The target was a VanZ family protein from unclassified Candidatus Aminicenantes.

Target sequence: MSALKRFMNYFLPPLLLMALIFPMGNRALGSSRLREIFAAVFLWLAPHASEQTISLAYVILRKTSHFMSYGLLAFLFYRAFRGGRGPFWSKRTGFLAASAAIAYGFLDELLQTFVPSRIGSPFDWAIDTAGVLTSIALLAWMCARRDRAAAALSAGKP

Starting binder, a 66-residue minibinder: MSIFEDTIKLYAAYFKFFFNFFKYILVNKSKGSGGSDEEKKEVKEELEEAADEFMELMLKLLDDDE

Modelled complex:
Amino acid sequence: MSALKRFMNYFLPPLLLMALIFPMGNRALGSSRLREIFAAVFLWLAPHASEQTISLAYVILRKTSHFMSYGLLAFLFYRAFRGGRGPFWSKRTGFLAASAAIAYGFLDELLQTFVPSRIGSPFDWAIDTAGVLTSIALLAWMCARRDRAAAALSAGKP
Amino acid sequence: MSIFEDTIKLYAAYFKFFFNFFKYILVNKSKGSGGSDEEKKEVKEELEEAADEFMELMLKLLDDDE
Repeated sequence: MSALKRFMNYFLPPLLLMALIFPMGNRALGSSRLREIFAAVFLWLAPHASEQTISLAYVILRKTSHFMSYGLLAFLFYRAFRGGRGPFWSKRTGFLAASAAIAYGFLDELLQTFVPSRIGSPFDWAIDTAGVLTSIALLAWMCARRDRAAAALSAGKP
Repeated sequence: MSIFEDTIKLYAAYFKFFFNFFKYILVNKSKGSGGSDEEKKEVKEELEEAADEFMELMLKLLDDDE
């Protein structure tokens, strides 16, 4: 595989997600139009829902999207830094991936402080960080179990 | 398959998991009107399937592509 093809395979996916997270996390999900669309769909599914219930569901949607987006970013960084080599789990690779995703979340939050139409929040960065750490913890568990199974087969152990 | 297709599938699995997680929360909050035992079981099974699909795609993407 050529160096360009390896770069596109491993590093393009997290870079594209970073480009999506920046506008999605700040304006697209917080716009009044998205909330109106969400409310209409929600009332179509639950006609007796109060405005308070709709608002709570929308906040949950926003917070979940932050959590999941940064969790995905951490995974894509992990895949990129592993480079398709070695055991599925490496503490060094996990640390690098988590650090990169958390640093991006911090940078994103810092840059939003300079945008007059956006209210920066340390709480959003905390949610982003929680998503990263949860994803890396899940990866550690899943990959370590796969590596132990592969090692047992190679050693001839049942 | 290309990394582009697998990444799109992972993103779709992520949204499917998110959608089913949100649906599960709504069903549990509406216990008196929409919380039949069969509906809760169906929604839980859908959420578990979405989670398994997401995790399987994560492991597939980590596998070395020759």

All structures and binding outcomes here were computed, and none was measured.

## Round 1

L10Y+F18Y+F22L altered the binder's first helix. Leu10 had touched the target's Leu72 and Phe75, Phe18 its Leu61 and Thr64, and Phe22 its Phe38 and Ala57.

The set was predicted to disfavor complex formation, so the starting design remained the incumbent, the best so far. The variant could not be placed reliably on the target. Hydroxyls may have suited these largely nonpolar patches poorly, but no substitution was isolated.

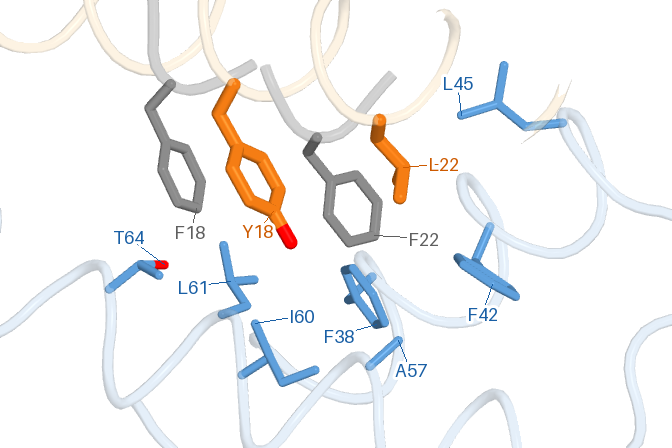
F18Y and F22L near target Phe38, Ala57, Leu61 and Thr64, with old side chains gray, new ones orange and target residues blue. Throughout, dashed lines are the polar contacts of just the one model drawn; only those that persist from model to model count as bonds in the text.

## Round 2

In I3V+M55Q+D64P, Ile3 had rested against the target's Asn9 and Arg79, and Met55 against its Leu138 and Met142. Asp64 had grazed target Tyr10 and Gly84.

The modelled hold became tighter, and all three were carried forward. Gln55, in the second helix, kept target Met142 and hydrogen-bonded to Arg145, while Val3 made only light contact and Pro64 none that lasted. The binder also shifted: its Phe4 reached target Pro13 and Leu16, and its Leu10 left target Leu72. The new seating may have mattered as much as any one side chain.

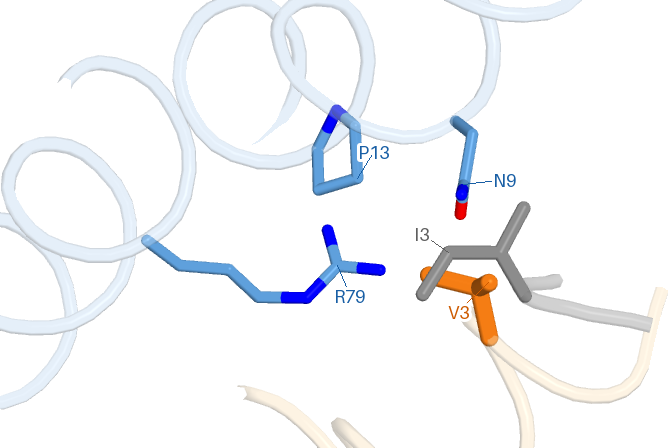
I3V beside target Asn9, Pro13 and Arg79.

## Round 3

Y11F+D65P replaced Tyr11, which lay against the target's Met68 and Leu72, and Asp65, a loop residue with no lasting partner.

This binder was expected to bind about as tightly as the incumbent, which stayed. Phe11 kept the same neighbors and Pro65 found none, although binder Asp63 gained a salt bridge to target Arg82. The tyrosine hydroxyl appeared dispensable.

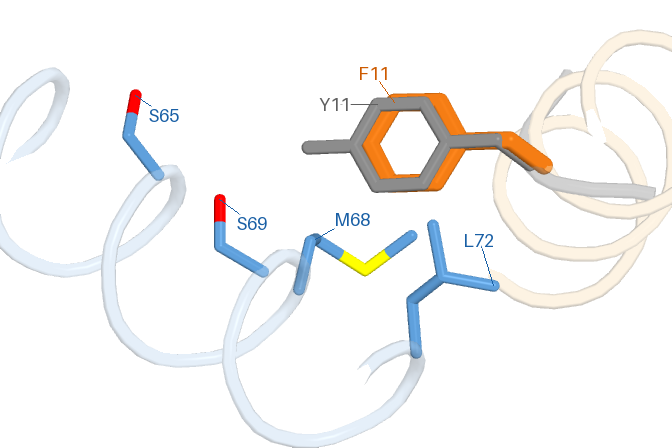
Y11F among target Ser65, Met68, Ser69 and Leu72.

## Round 4

L10F+L59F+D65P came next. Leu10 had touched the target's Phe75, Leu59 its Phe88 and Arg146, and Asp65 nothing steadily.

Together they raised predicted affinity and entered the incumbent. Phe10 spanned target Leu72 and Phe75, Phe59 added Met142 and Cys143, and Pro65 stayed free. Larger nonpolar side chains plausibly covered more surface, outweighing the loss of polar bonds from binder Asp52 and Gln55 to target Arg145. The credit could not be divided.

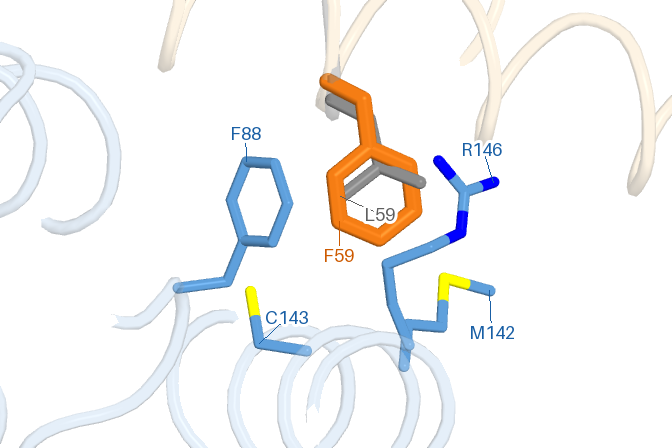
L59F with target Phe88, Met142, Cys143 and Arg146.

## Round 5

F54L+D63S replaced Phe54, which touched the target's Met142, and Asp63, which met its Phe88 and formed a salt bridge with Arg82.

The pair likely favored complex formation in the prediction, and was kept. Leu54 reached both Leu138 and Met142 of the target, while Ser63 merely brushed Phe88. Binder Asp52 and Gln55 regained their bonds to target Arg145, and Pro65 met target Met1. Perhaps the smaller leucine let the second helix settle better; the Arg82 salt bridge was evidently expendable.

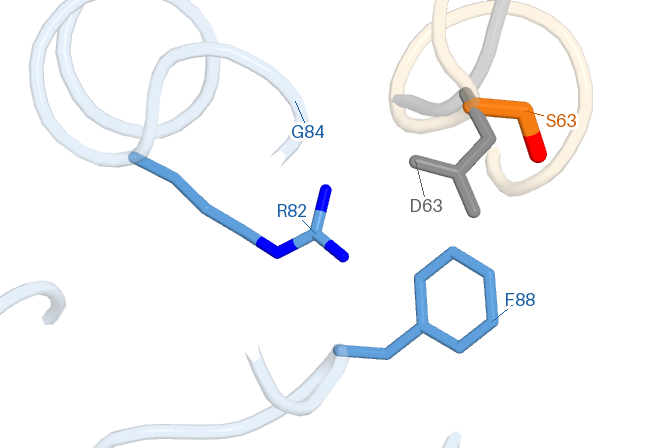
D63S near target Arg82, Gly84 and Phe88.

## Round 6

F15L changed a residue whose only partner was the target's Met68.

It left the computed hold about as it was, and the incumbent stood. Leu15 touched the same methionine, suggesting that the ring offered nothing special.

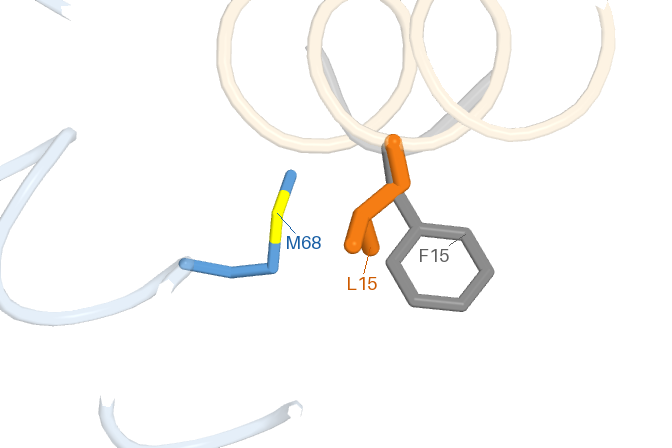
F15L beside target Met68.

## Round 7

In T7W+F18V, Thr7 had touched the target's Leu76, and Phe18 had sat among its Phe67, Met68, Thr134 and Leu138.

The resulting binder was predicted to bind far less tightly and was dropped. Val18 retained only target Met68. Trp7 added target Pro13, but binder Phe4 lost Leu12, Pro13 and Leu16. Valine probably underfilled its site, and the bulky tryptophan may have displaced Phe4.

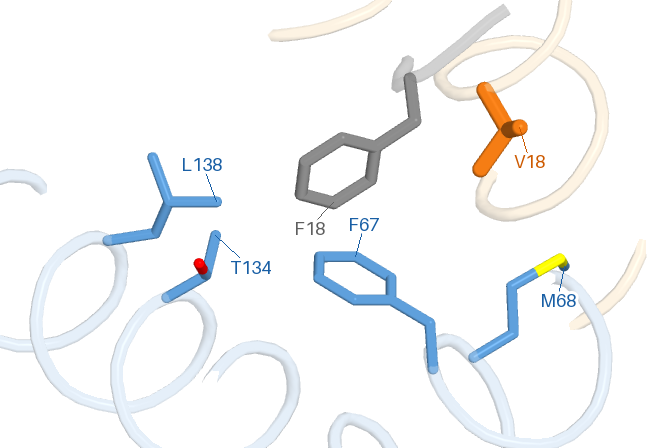
F18V with target Phe67, Met68, Thr134 and Leu138.

## Round 8

F18Y+L62Q+P65T followed. Phe18 had occupied the site just described, Leu62 had lain against the target's Phe75, Tyr78, Arg79 and Phe88 with a backbone hydrogen bond to Arg82, and Pro65 had touched target Met1.

The combination lowered predicted affinity and was not kept. Tyr18 preserved its contacts. Gln62 gained a hydrogen bond to target Arg82 but lost Phe75, and Thr65 bonded to target Asn9. The added bonds may not have repaid the cost of putting polar groups on greasy surfaces.

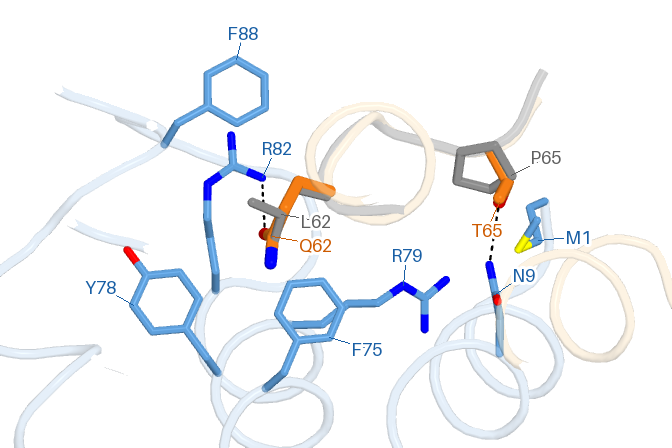
L62Q and P65T with target Met1, Asn9, Phe75, Tyr78, Arg79, Arg82 and Phe88.

## Round 9

In V3Q+Q55Y+L61Q, Val3 had touched the target's Asn9, and Gln55 its Met142, with a hydrogen bond to Arg145. Leu61 had met target Phe75 and bonded through its backbone to Arg79.

These substitutions were computed to disfavor complex formation, so the incumbent remained. Gln3 hydrogen-bonded to target Asn9 and Gln61 kept the leucine's partners, but Tyr55 traded the Arg145 bond for contact with Arg146. Binder Phe4 again lost its patch. Either loss could have contributed.

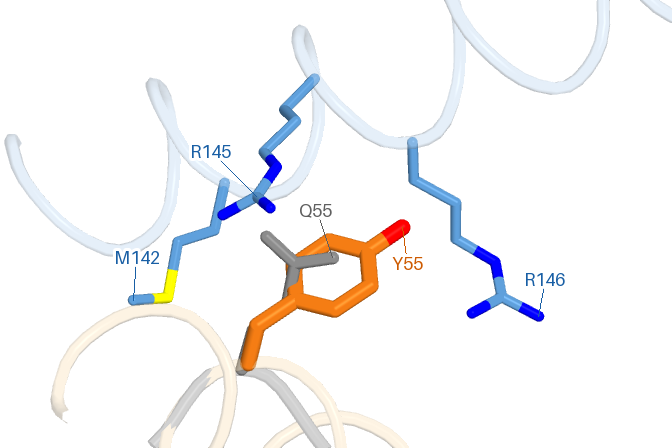
Q55Y near target Met142, Arg145 and Arg146.

## Round 10

F59Q replaced the ring lying against the target's Phe88, Met142, Cys143 and Arg146.

The predicted hold was essentially unchanged, and Phe59 stayed. Gln59 kept only target Phe88 and Arg146, while binder Met58 picked up Cys143 and Ala51 reached Trp141. Other residues may have compensated, which hinted that round 4 owed more to Phe10 than to Phe59.

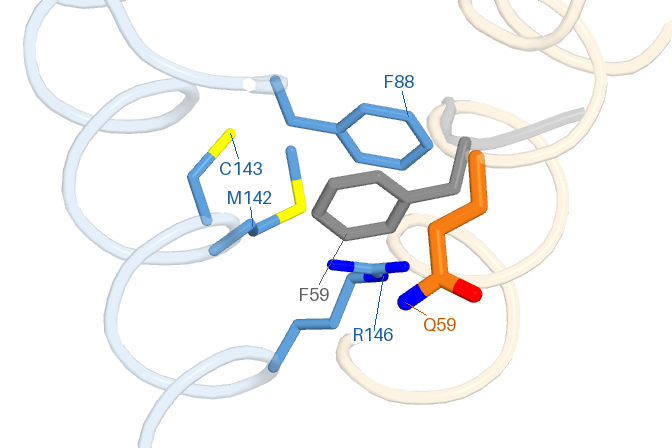
F59Q with target Phe88, Met142, Cys143 and Arg146.

## Round 11

F15Q returned to the phenylalanine touching the target's Met68.

This binder was predicted to bind more tightly and became the incumbent. Gln15 only skimmed Met68, so the contacts did not explain the gain. Since leucine had been neutral, the position might have been exposed enough to prefer a polar side chain.

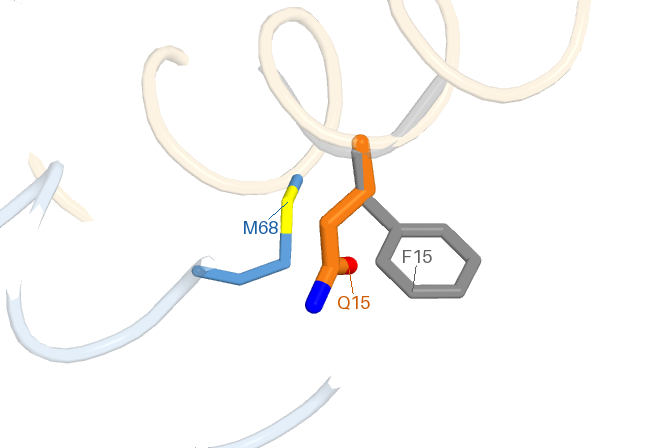
F15Q beside target Met68.

## Round 12

Q55M+F59L+L62M altered the second helix. On the target, Gln55 had bonded to Arg145 and touched Met142, Phe59 had covered Phe88, Met142, Cys143 and Arg146, and Leu62 had sat by Phe75, Tyr78, Arg79 and Phe88.

Modelled affinity fell, and the set was discarded. Met55 touched Arg145 without a hydrogen bond, Leu59 lost Met142 and Cys143, and Met62 exchanged Arg79 for side-chain contact with Arg82 and Leu139. Because position 59 had tolerated glutamine, the other two substitutions were the likelier causes.

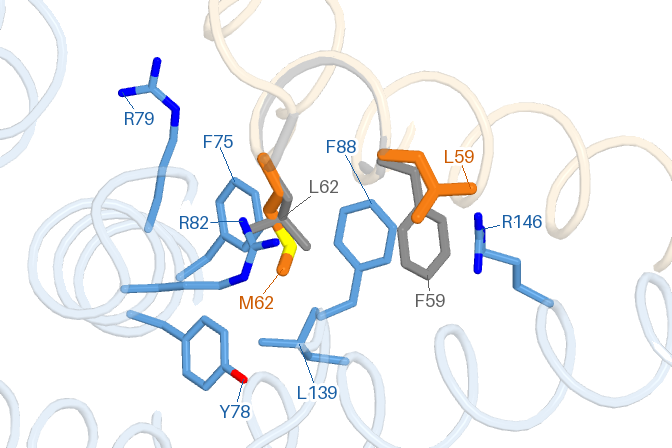
L62M and F59L with target Phe75, Tyr78, Arg79, Arg82, Phe88, Leu139 and Arg146.

## Round 13

F10A+L62F replaced Phe10, lying across the target's Leu72 and Phe75, and Leu62, on the other side of which lay target Tyr78, Arg79 and Phe88 as well as Phe75.

The pair was predicted to disfavor complex formation strongly and was set aside. Ala10 made no stable contact. Phe62 added target Leu139, but binder Phe18, Met58 and Leu61 each lost a partner. Removing the ring at position 10 probably left a gap, though crowding at 62 could also have hurt.

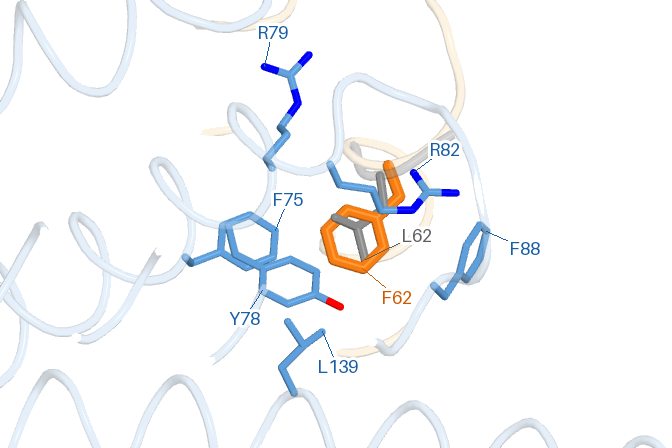
L62F among target Phe75, Tyr78, Arg79, Arg82, Phe88 and Leu139.

## Round 14

Y11F, now alone, changed the tyrosine against the target's Met68 and Leu72.

The computed hold stayed about the same, and Tyr11 was retained. Phe11 made the same contacts, supporting the inference that the ring did the work without needing the hydroxyl.

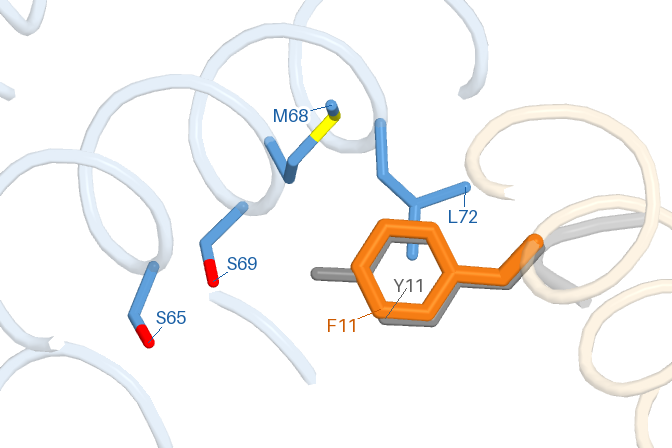
Y11F with target Ser65, Met68, Ser69 and Leu72.

## Round 15

In L61F+S63F, Leu61 had touched the target's Phe75 and Arg79, and Ser63 had grazed its Tyr10 and Phe88.

Binding was predicted to be much weaker, leaving the incumbent in place. Phe61 swapped target Phe75 for Leu76, and Phe63 reached Tyr78, Arg82, Phe88 and Leu139. Meanwhile binder Val3 and Phe4 both lost target Pro13, and Phe4 lost Leu12. The added bulk may have levered the first helix out of position.

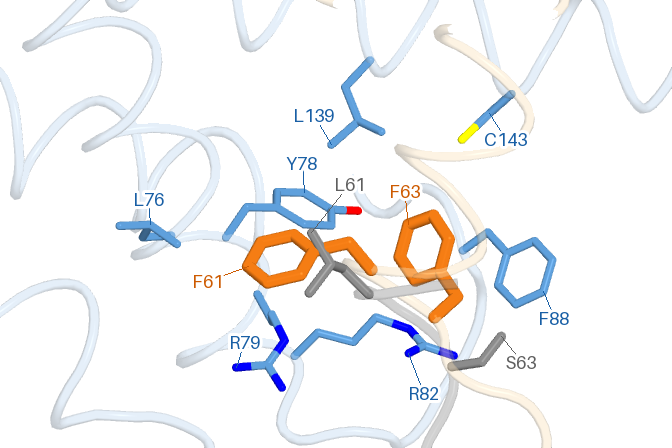
S63F and L61F with target Leu76, Tyr78, Arg79, Arg82, Phe88, Leu139 and Cys143.

## Round 16

In F10N+L62F+P64D, Phe10 had covered the target's Leu72 and Phe75, Leu62 had met its Phe75, Tyr78, Arg79 and Phe88, and Pro64 had brushed its Tyr10 and Gly84.

Predicted affinity dropped sharply, and none was adopted. Asn10 scarcely reached target Phe75, and Phe62 again added Leu139. Asp64 formed a salt bridge with target Arg6 and a hydrogen bond with Tyr10, apparently too little to compensate. As in round 13, losing Phe10 could not be separated from gaining Phe62.

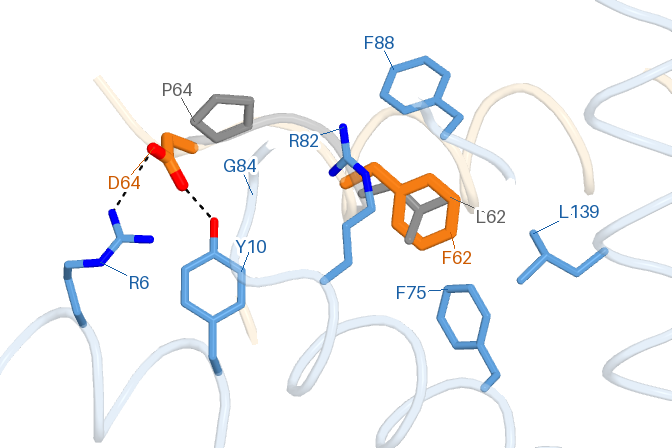
L62F and P64D with target Arg6, Tyr10, Phe75, Arg82, Gly84, Phe88 and Leu139.

## The resulting design

The best design emerged in round 11 and carried I3V+L10F+F15Q+F54L+M55Q+L59F+D63S+D64P+D65P. It was predicted to bind far better than the start, with a confidently modelled interface.

Final sequence: MSVFEDTIKFYAAYQKFFFNFFKYILVNKSKGSGGSDEEKKEVKEELEEAADELQELMFKLLSPPE

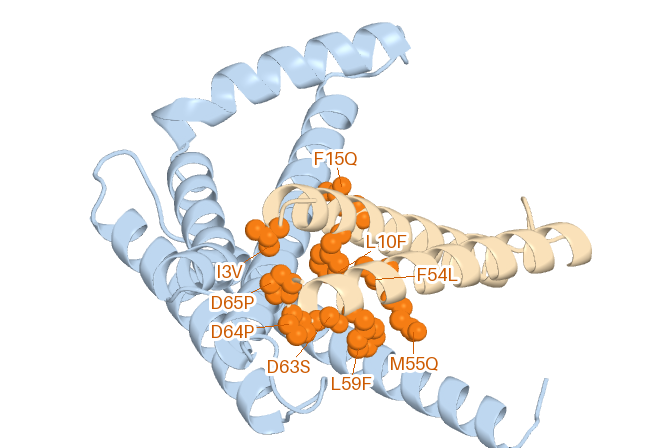
The final complex, with the target pale blue, the binder pale orange and side chains differing from the start as orange spheres.

The predictions favored a mostly nonpolar interface along both binder helices. The first offered Phe4 to target Leu12, Pro13 and Leu16, Phe10 to Leu72 and Phe75, either phenylalanine or tyrosine at 11 to Met68 and Leu72, and Phe18 to Phe67, Met68, Thr134 and Leu138. The second set Met58, Leu61 and Leu62 around target Phe75, with backbone bonds to Arg79 and Arg82, while Asp52 and Gln55 gave target Arg145 polar partners. Position 15 preferred glutamine, and 59 tolerated it.

Designs fared worse when they shrank 10 or 18, replaced Leu62 or Gln55, or added bulk at 7, 61 or 63, although each of these changes came with others. Overall, the predictions favored well-fitted nonpolar side chains and an undisturbed Phe4 over extra bulk or new polar bonds at the edges.